# Mutating a nanobody against a DUF4258 domain-containing protein

The target was a DUF4258 domain-containing protein from Chloroflexota.

Target sequence: MSANLVITDHARQRMARRNVSKQQLSFILEHGEETHCAGARLVHLRRKDIPEPLRRVDKFARLEGVTVVLSSDSPTVMTVWRNRRHGLRRIRDKPRYSC

Starting nanobody, numbered sequentially along the chain: QVQLVESGGGSVQAGGSLRLSCAASGYGLYLLAMGWFRQAPGKEREGVAALKLITEDAYYADSVKGRFTVSLDNAKNTVYLQMNSLKPEDTALYYCAARRSASIGLLDPDYYQYWGQGTQVTVSA

The predicted pose of the binder on its target:
């Protein structure tokens, strides 16, 4: 029973591979749009979710299209995806992620 | 559904120490920052110390820098405020607070959504 975020070892490895720091993870979780899908909670950062002054700051601008995948029933980060152009829409269109 | 439970308040002589604890619990929410606030009689609530929970970056009011330390125990989902070198001016009702944001206003009570009931700290001369 935890209100504090837990980051799995798998998620840490994915964050490192995809160049997502803890600060950037926190940013995505604060500003991103949460979608509740079967088996997961997805927090996806779109360009419009980035405050205007920060859209020109590379550290935050490059997070456009990143998705944080949370457990459905706890504040646990399972992994991160870098959905560039079509990833999230294709995920939403599949039956098992129908939101 | 977030519940915050403070403990560790009490009375101490000037120069003494106290450690406040704030245990956070709740289903389905994640918190991005937690902070400590205080309110003395006749004064407005003011920020004392705050912690960004993912990065563990700490923020302090100028009046407590060097004397107070905020920290996180992830295993217990508990944030602590270690208060050293206490002064009578530190006498106040101390509140734990939490929020789902972390970008700005770490010591501004208007940015916090969840609040504990408070614990009294009294420092005598």
């Amino acid at each position: 029973m935890s209100a504090n975020l837990v980051i799995t070892d798998h998620a840490r490895q994915r964050m490192a591979r995809r160049n997502v720091s803890k600060q950037q993870l926190s940013f995505i979780l604060e500003h991103g749009e949460e979608t509740h899908c079967a088996g997961a909670r997805l927090v996806h950062l779109r360009r419009k979710d980035i405050p205007e002054p920060l859209r020109r700051v590379d550290k935050f601008a490059r997070l456009e299209g990143v998705t944080v995948v949370l457990s459905s029933d706890s504040p646990t980060v399972m992994t991160v995806w870098r959905n560039r152009r079509h990833g999230l829409r294709r995920i939403r269109d599949k039956p098992r992620y129908s939101c | 559904q977030v519940q915050l439970v403070e403990s560790g308040g009490g009375s101490v002589q000037a120069g003494g120490s106290l450690r406040l604890s704030c245990a956070a619990s709740g289903y389905g929410l994640y918190l991005l920052a937690m902070g400590w606030f205080r309110q003395a009689p006749g004064k407005e609530r003011e920020g004392v110390a705050a912690l960004k929970l993912i990065t563990e970056d700490a923020y302090y009011a100028d009046s407590v820098k060097g004397r107070f330390t905020v920290s996180l125990d992830n295993a217990k989902n508990t944030v602590y405020l270690q208060m050293n070198s206490l002064k009578p001016e530190d006498t106040a009702l101390y509140y734990c607070a939490a929020r789902r944001s972390a970008s700005i206003g770490l010591l501004d009570p208007d940015y916090y959504q969840y609040w504990g009931q408070g614990t009294q700290v009294t420092v005598s001369a």

All structures and binding effects here were computed, so experiments might show something different.

## Step 1: Tyr30Lys

The binder's Tyr30, in CDR1, rested against the target's Leu5, Leu29 and Leu70 and hydrogen-bonded to the Leu29 backbone. Predicted binding by the Tyr30Lys variant trailed far behind that of the starting design, which remained the template (the best design so far). The variant could not be placed reliably on the target. A thin, charged lysine probably made a poor substitute for a ring among three leucines.

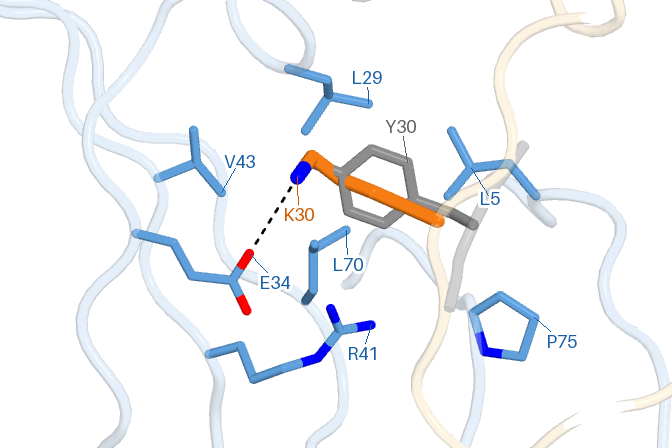
Tyr30Lys, with the old side chain in gray, the new one in orange and target residues, including Leu5, Leu29 and Leu70, in blue. These views use one predicted model apiece and draw its polar contacts as dashes; some don't hold up in repeat predictions, and the text doesn't count them.

## Step 2: Leu32Lys

Leu32, also in CDR1, lay against Leu29 and Glu30 on a target helix. With Leu32Lys, modelled binding deteriorated sharply, and the template was kept. No dependable complex emerged. Although lysine might have paired with Glu30, the result suggested that nonpolar packing mattered more here.

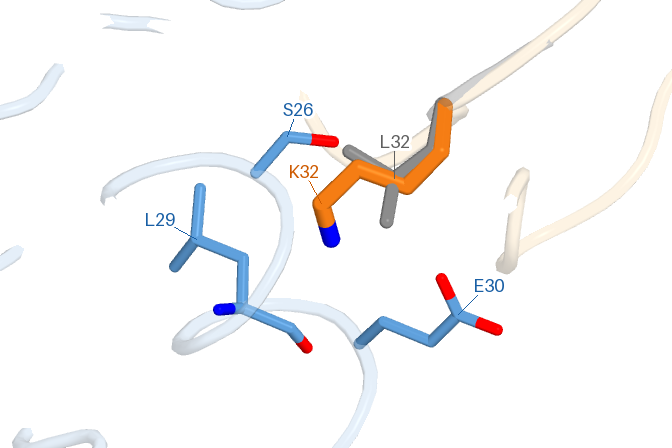
Leu32Lys laid onto the template's pose, beside the target's Ser26, Leu29 and Glu30.

## Step 3: Ile54Leu and Tyr111Lys

Ile54, in CDR2, touched the target's Leu5, Lys22, Leu25 and Ser26, whereas Tyr111, in CDR3, had no lasting contact. Together the mutations raised predicted affinity, and this variant became the template.

Leu54 kept all those partners except Lys22, Lys111 made no lasting contact either, and the binder's framework residue Asn77 gained a hydrogen bond to the target's Asn4. Leucine's different branching may have suited the nonpolar patch, but neither mutation was tested alone.

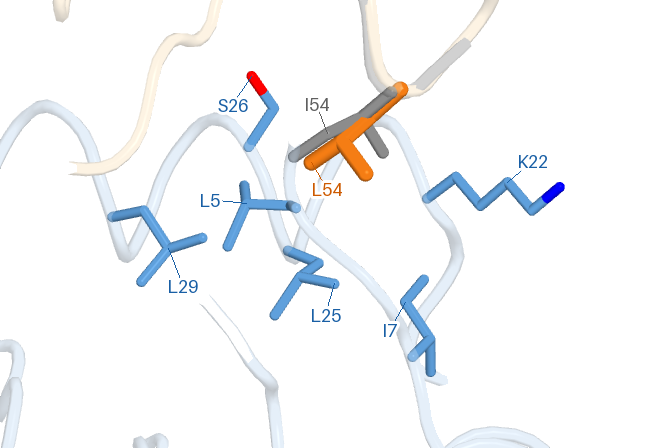
Ile54Leu among the target's Leu5, Lys22, Leu25 and Ser26.

## Step 4: Ser101Ala

Ser101, in CDR3, leaned on the target's Glu30. Once Ser101Ala was made, the modelled interaction stayed about as strong as before, and the template kept its serine. Alanine made the same contact, so the hydroxyl seemed to contribute little.

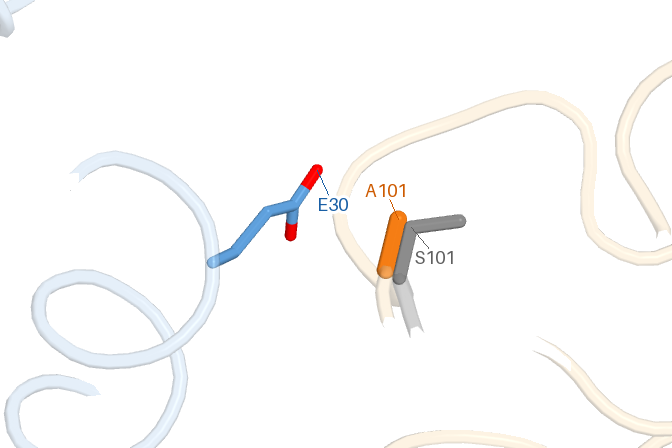
Ser101Ala next to the target's Glu30.

## Step 5: Tyr27Ile and Leu32Ile

In the template, CDR1's Tyr27 touched the target's Met1, and Leu32 touched its Leu29 and Glu30. The prediction placed the double mutant far below the template, and it was dropped. Its position on the target was uncertain. Isoleucine branches closer to the backbone than leucine and may have fitted poorly at position 32, though losing the ring at 27 could also have been responsible.

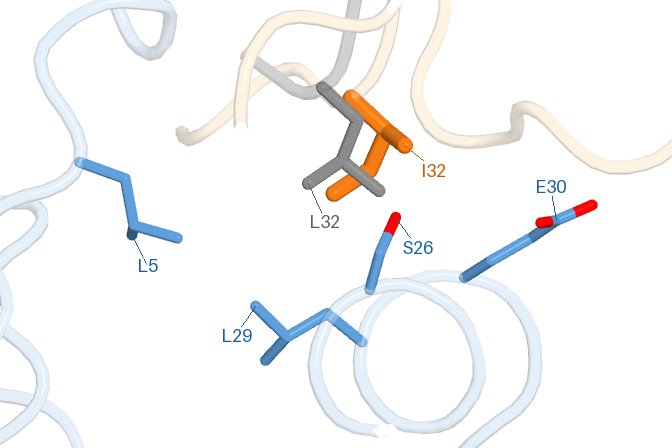
Leu32Ile near the target's Leu5, Ser26, Leu29 and Glu30.

## Step 6: Arg100Lys, Ala102Tyr and Ser103Lys

In CDR3, Arg100 formed a salt bridge with the target's Glu34. Ala102 and Ser103 made backbone hydrogen bonds to its Glu30, and Ser103 also bonded to Glu30 and His31 through its side chain. The triple mutant was predicted to bind much more loosely and was set aside.

Lys100 lost the salt bridge, and Lys103 only grazed the target. Tyr102 kept the backbone bond and lay against the target's Ser26, Phe27 and Glu30, while the binder's Asn77 stopped packing against Asn4. The lost polar bonds plausibly outweighed the new packing, though no single mutation could be blamed.

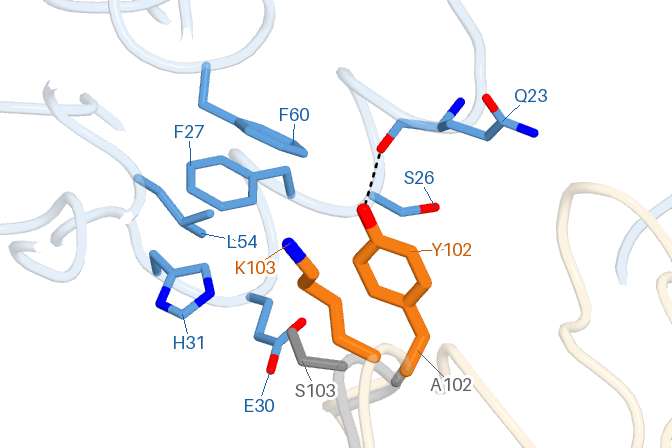
Ala102Tyr and Ser103Lys near the target's Ser26, Phe27, Glu30 and His31.

## Step 7: Ala102Asp

Ala102 held the target's Glu30 through a backbone hydrogen bond. Predicted binding by the Ala102Asp variant fell well short of the template's, so it was not kept. Asp102 gained a hydrogen bond to the target's Ser26, but lost the backbone bond and brought its negative charge close to Glu30. In this setting, the new bond apparently did not make up for those costs.

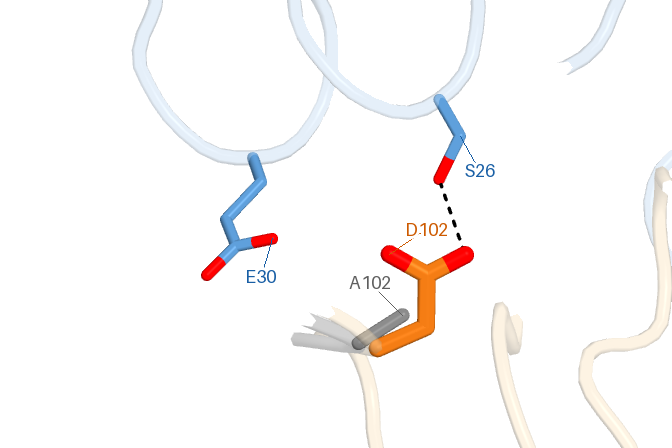
Ala102Asp beside the target's Ser26 and Glu30.

## Step 8: Tyr30Trp and Leu54Trp

Tyr30 sat against the target's Leu5, Leu29 and Leu70, and Leu54 against its Leu5, Leu25 and Ser26. With tryptophan at both positions, computed binding deteriorated greatly, and the template stood. No trustworthy arrangement was found. Both residues bordered Leu5, so two bulky rings may have crowded the site despite being hydrophobic.

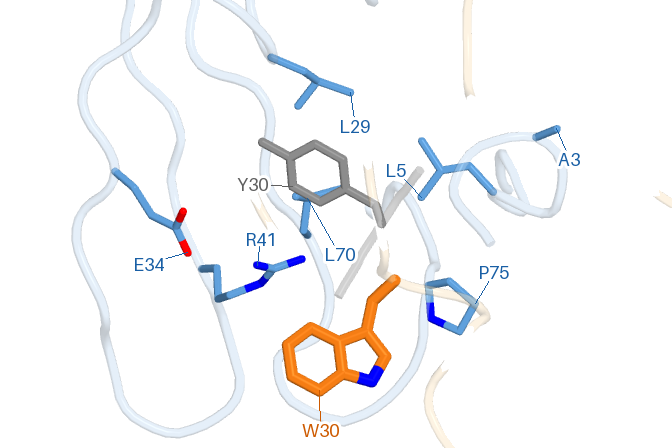
Tyr30Trp near the target's Leu5, Leu29, Arg41 and Leu70.

## Step 9: Tyr27Phe and Tyr30Arg

Tyr27 contacted the target's Met1, while Tyr30 combined leucine packing with its bond to the Leu29 backbone. These mutations lowered predicted affinity substantially and were discarded.

Phe27 only brushed the target's Asp73. Arg30 kept the bond and packing with Leu29 and formed a salt bridge with Glu34, but it lost Leu5 and Leu70 and approached the positive Arg41. Poorer packing and repulsion were plausible causes, with the share of Phe27 unresolved.

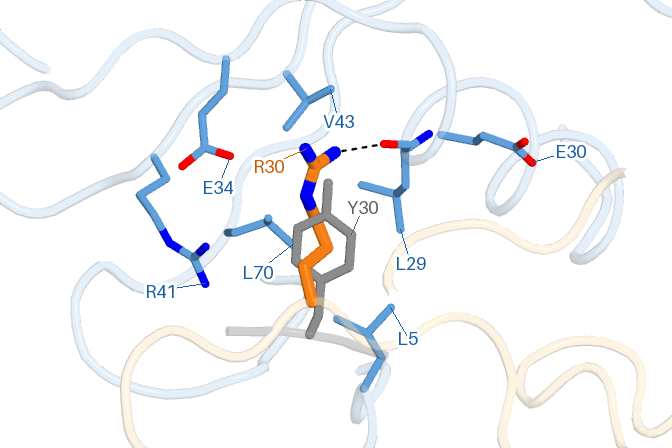
Tyr30Arg among the target's Leu5, Leu29, Glu34, Arg41 and Leu70.

## Step 10: Tyr30Arg and Ser103Thr

Tyr30 covered the three target leucines, and Ser103 hydrogen-bonded to the target's Glu30 and His31. Once both were replaced, the modelled interaction was severely undermined, leaving the template unchanged.

Arg30 bonded to the Leu29 backbone, paired with Glu34 and touched Leu29, Val43 and Leu70, but again missed Leu5. Thr103 held Glu30 and lost His31, and the binder's Asn77 no longer packed against Asn4. Either mutation could have contributed, but the two arginine variants suggested that a salt bridge could not replace the ring.

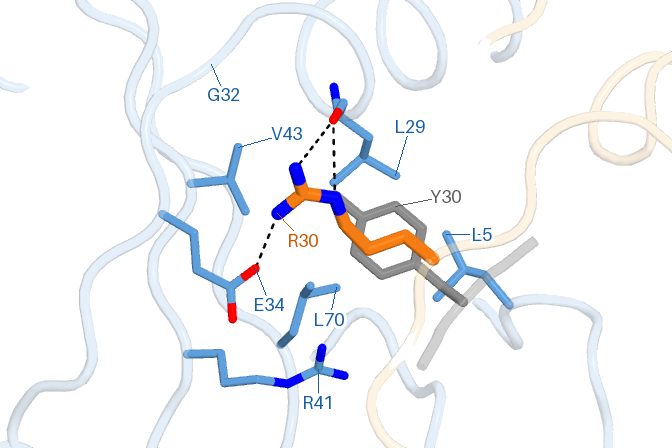
Tyr30Arg among the target's Leu5, Leu29, Glu34, Val43 and Leu70.

## Step 11: Tyr30Gln and Leu54Tyr

Tyr30 and Leu54 shared the target's Leu5, with Tyr30 extending to Leu29 and Leu70, and Leu54 to Leu25 and Ser26. The computation put this pair of mutations far below the template, which was retained. The binding geometry could not be trusted. Glutamine may have been too polar for the leucines, tyrosine too large for position 54, or both.

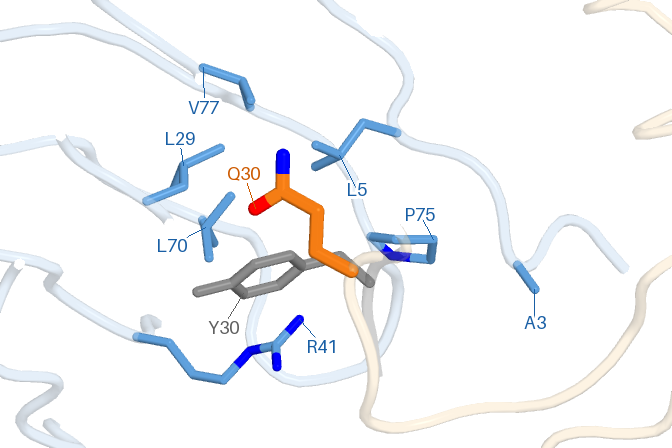
Tyr30Gln laid onto the template's pose, near the target's Leu5, Leu29 and Leu70.

## Step 12: Leu54Gln and Ala102Asn

Leu54 met the target's Leu5, Leu25 and Ser26, and the backbone of Ala102 bonded to Glu30. The variant was expected to be a far looser binder and was not carried forward. It had no convincing placement on the target. An amide would be costly to bury against leucines, which pointed toward Gln54 without clearing Asn102.

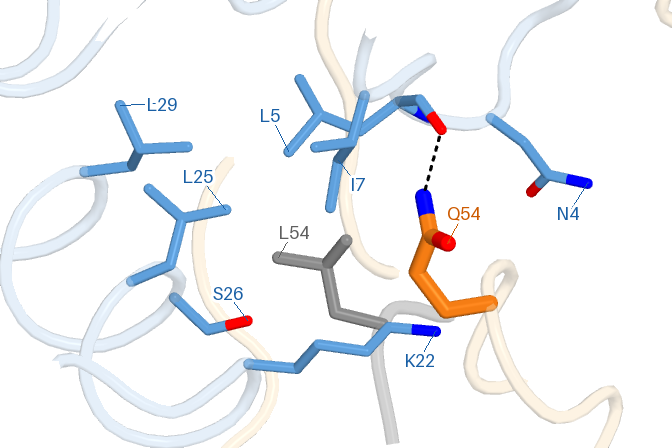
Leu54Gln near the target's Leu5, Leu25 and Ser26.

## Step 13: Tyr27Phe, Leu29Thr and Ala102Asp

Tyr27 touched the target's Met1, the binder's Leu29 in CDR1 only skimmed Ala3 and Pro75, and Ala102 made its backbone bond to Glu30. Predicted binding by this variant surpassed that of the template, and all three mutations were carried forward.

Phe27 had no stable contact, Thr29 lightly touched the target's Ala3, Arg41 and Pro75, and the binder's Gly26 gained a backbone-to-backbone hydrogen bond with Met1. Asp102 still lay near the like charge of Glu30, but unlike in step 7 it bonded to Ser26 while keeping the backbone bond to Glu30. The CDR1 changes may have allowed a better seating. Phe27 and Asp102 had each appeared in poorly performing variants, so context evidently mattered, and no mutation could take sole credit.

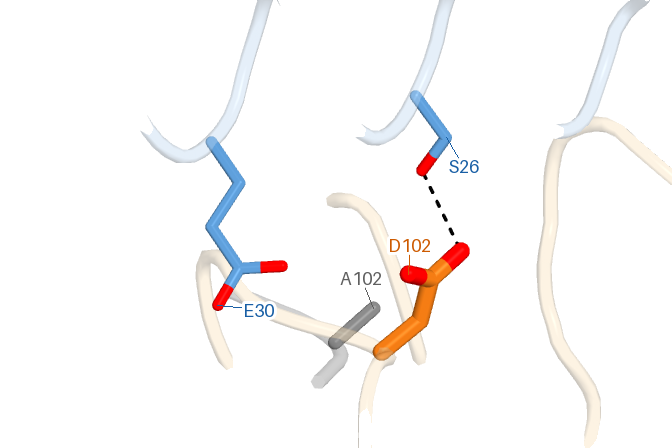
Ala102Asp with the target's Ser26 and Glu30.

## Step 14: Thr29Val

The binder's Thr29 made only glancing contact with the target's Ala3, Arg41 and Pro75. With Thr29Val, modelled binding declined, and threonine stayed. Valine made the same light contacts, so these did not explain the loss. The two side chains are similar in shape, which hinted that the hydroxyl helped, perhaps by supporting the loop's conformation.

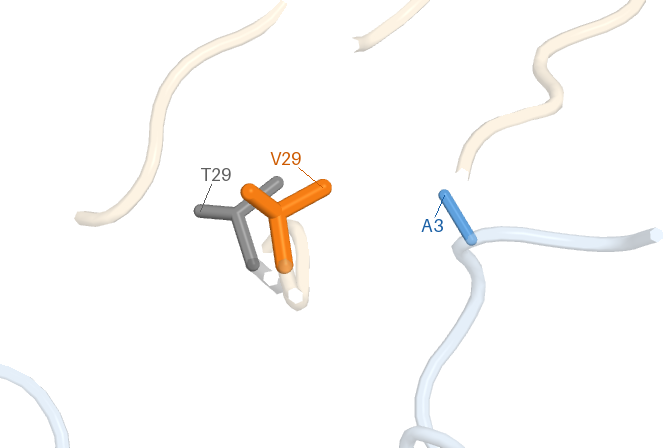
Thr29Val near the target's Ala3.

## Step 15: Leu32His and Ser101Lys

Leu32 now rested on the target's Ser26, Leu29 and Glu30, and Ser101 on Glu30. The two mutations cut predicted affinity heavily and were rejected. The complex could not be modelled with confidence. A polar ring may have disrupted the packing at position 32, or lysine may have been too long for position 101.

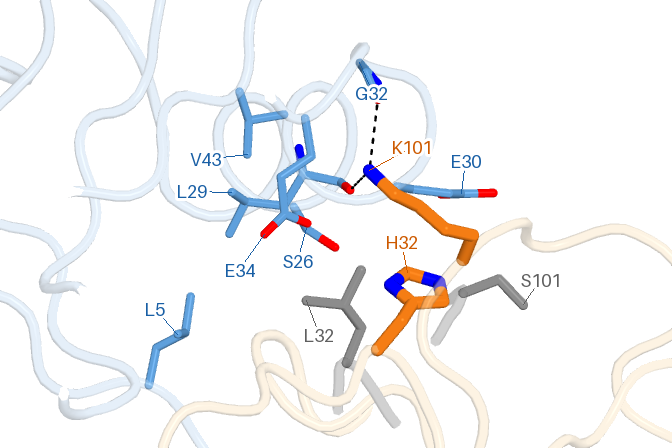
Leu32His and Ser101Lys near the target's Ser26, Leu29, Glu30 and Glu34.

## Step 16: Gly26Ile

Gly26, in CDR1, made a backbone-to-backbone hydrogen bond with the target's Met1. Once Gly26Ile was made, the predicted interaction was strengthened, and the variant became the template.

Ile26 packed against the target's Asn4 instead, and neighboring contacts shifted. The binder's Leu31 traded packing on Ala3 for a backbone hydrogen bond to Asn4. Asn77 moved its hydrogen bond with Ser2 to that residue's backbone and gained contact with Ala3, while Gly28 lost its backbone bond to Arg41. The added side chain probably helped the target's N-terminal segment settle against the binder.

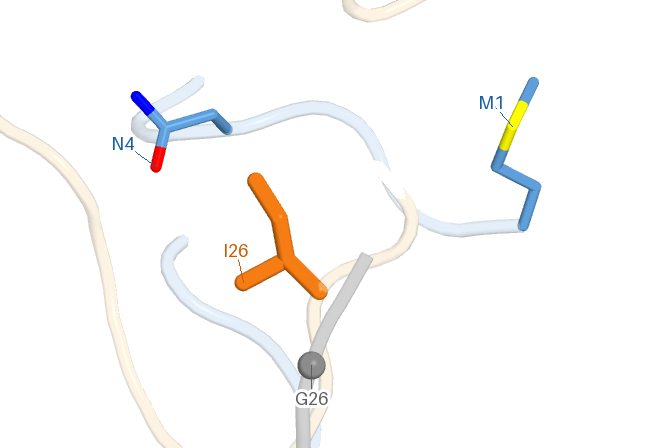
Gly26Ile beside the target's Met1 and Asn4.

## The resulting design

The best design overall carried Gly26Ile, Tyr27Phe, Leu29Thr, Ile54Leu, Ala102Asp and Tyr111Lys. It was predicted to bind far better than the starting nanobody, with a confidently modelled interface.

Final sequence: QVQLVESGGGSVQAGGSLRLSCAASIFGTYLLAMGWFRQAPGKEREGVAALKLLTEDAYYADSVKGRFTVSLDNAKNTVYLQMNSLKPEDTALYYCAARRSDSIGLLDPDKYQYWGQGTQVTVSA

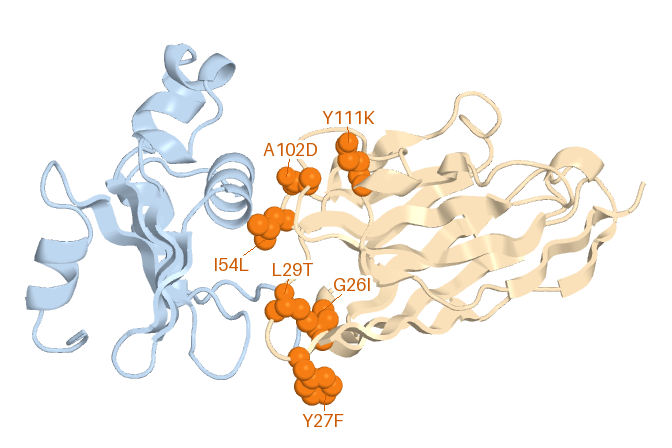
The final complex, with the target in pale blue, the binder in pale orange and side chains that differ from the start as orange spheres.

## What this target wants from a binder

The predictions favored a hydrophobic center made of the binder's Tyr30, Leu32 and Leu54, covering the target's Leu5, Leu25, Leu29 and Leu70. Tyrosine at 30 supplied both a ring and a hydrogen bond to the target's backbone, while leucine suited 32 and 54. Beside them, Thr55 rested on the target's Lys22 and Gln23.

Around the target's Glu30, the models favored short CDR3 side chains and intact backbone hydrogen bonds from positions 102 and 103. Serine or alanine served at 101, and serine was retained at 103. Aspartate at 102 could reach Ser26, but was favored only together with Phe27 and Thr29. At the target's N-terminal end, the predictions favored isoleucine at binder position 26, supported by hydrogen bonds from Leu31 and Asn77, and threonine over valine at 29.

The clearest changes to avoid were lysine at 30 or 32, and aspartate at 102 on its own. Every other replacement of Tyr30, Leu32 or Leu54 also came with much weaker predicted binding, as did lysines at 100, 101 and 103, though these were tested only in combinations. Above all, the predictions argued against trading the central nonpolar packing for a salt bridge.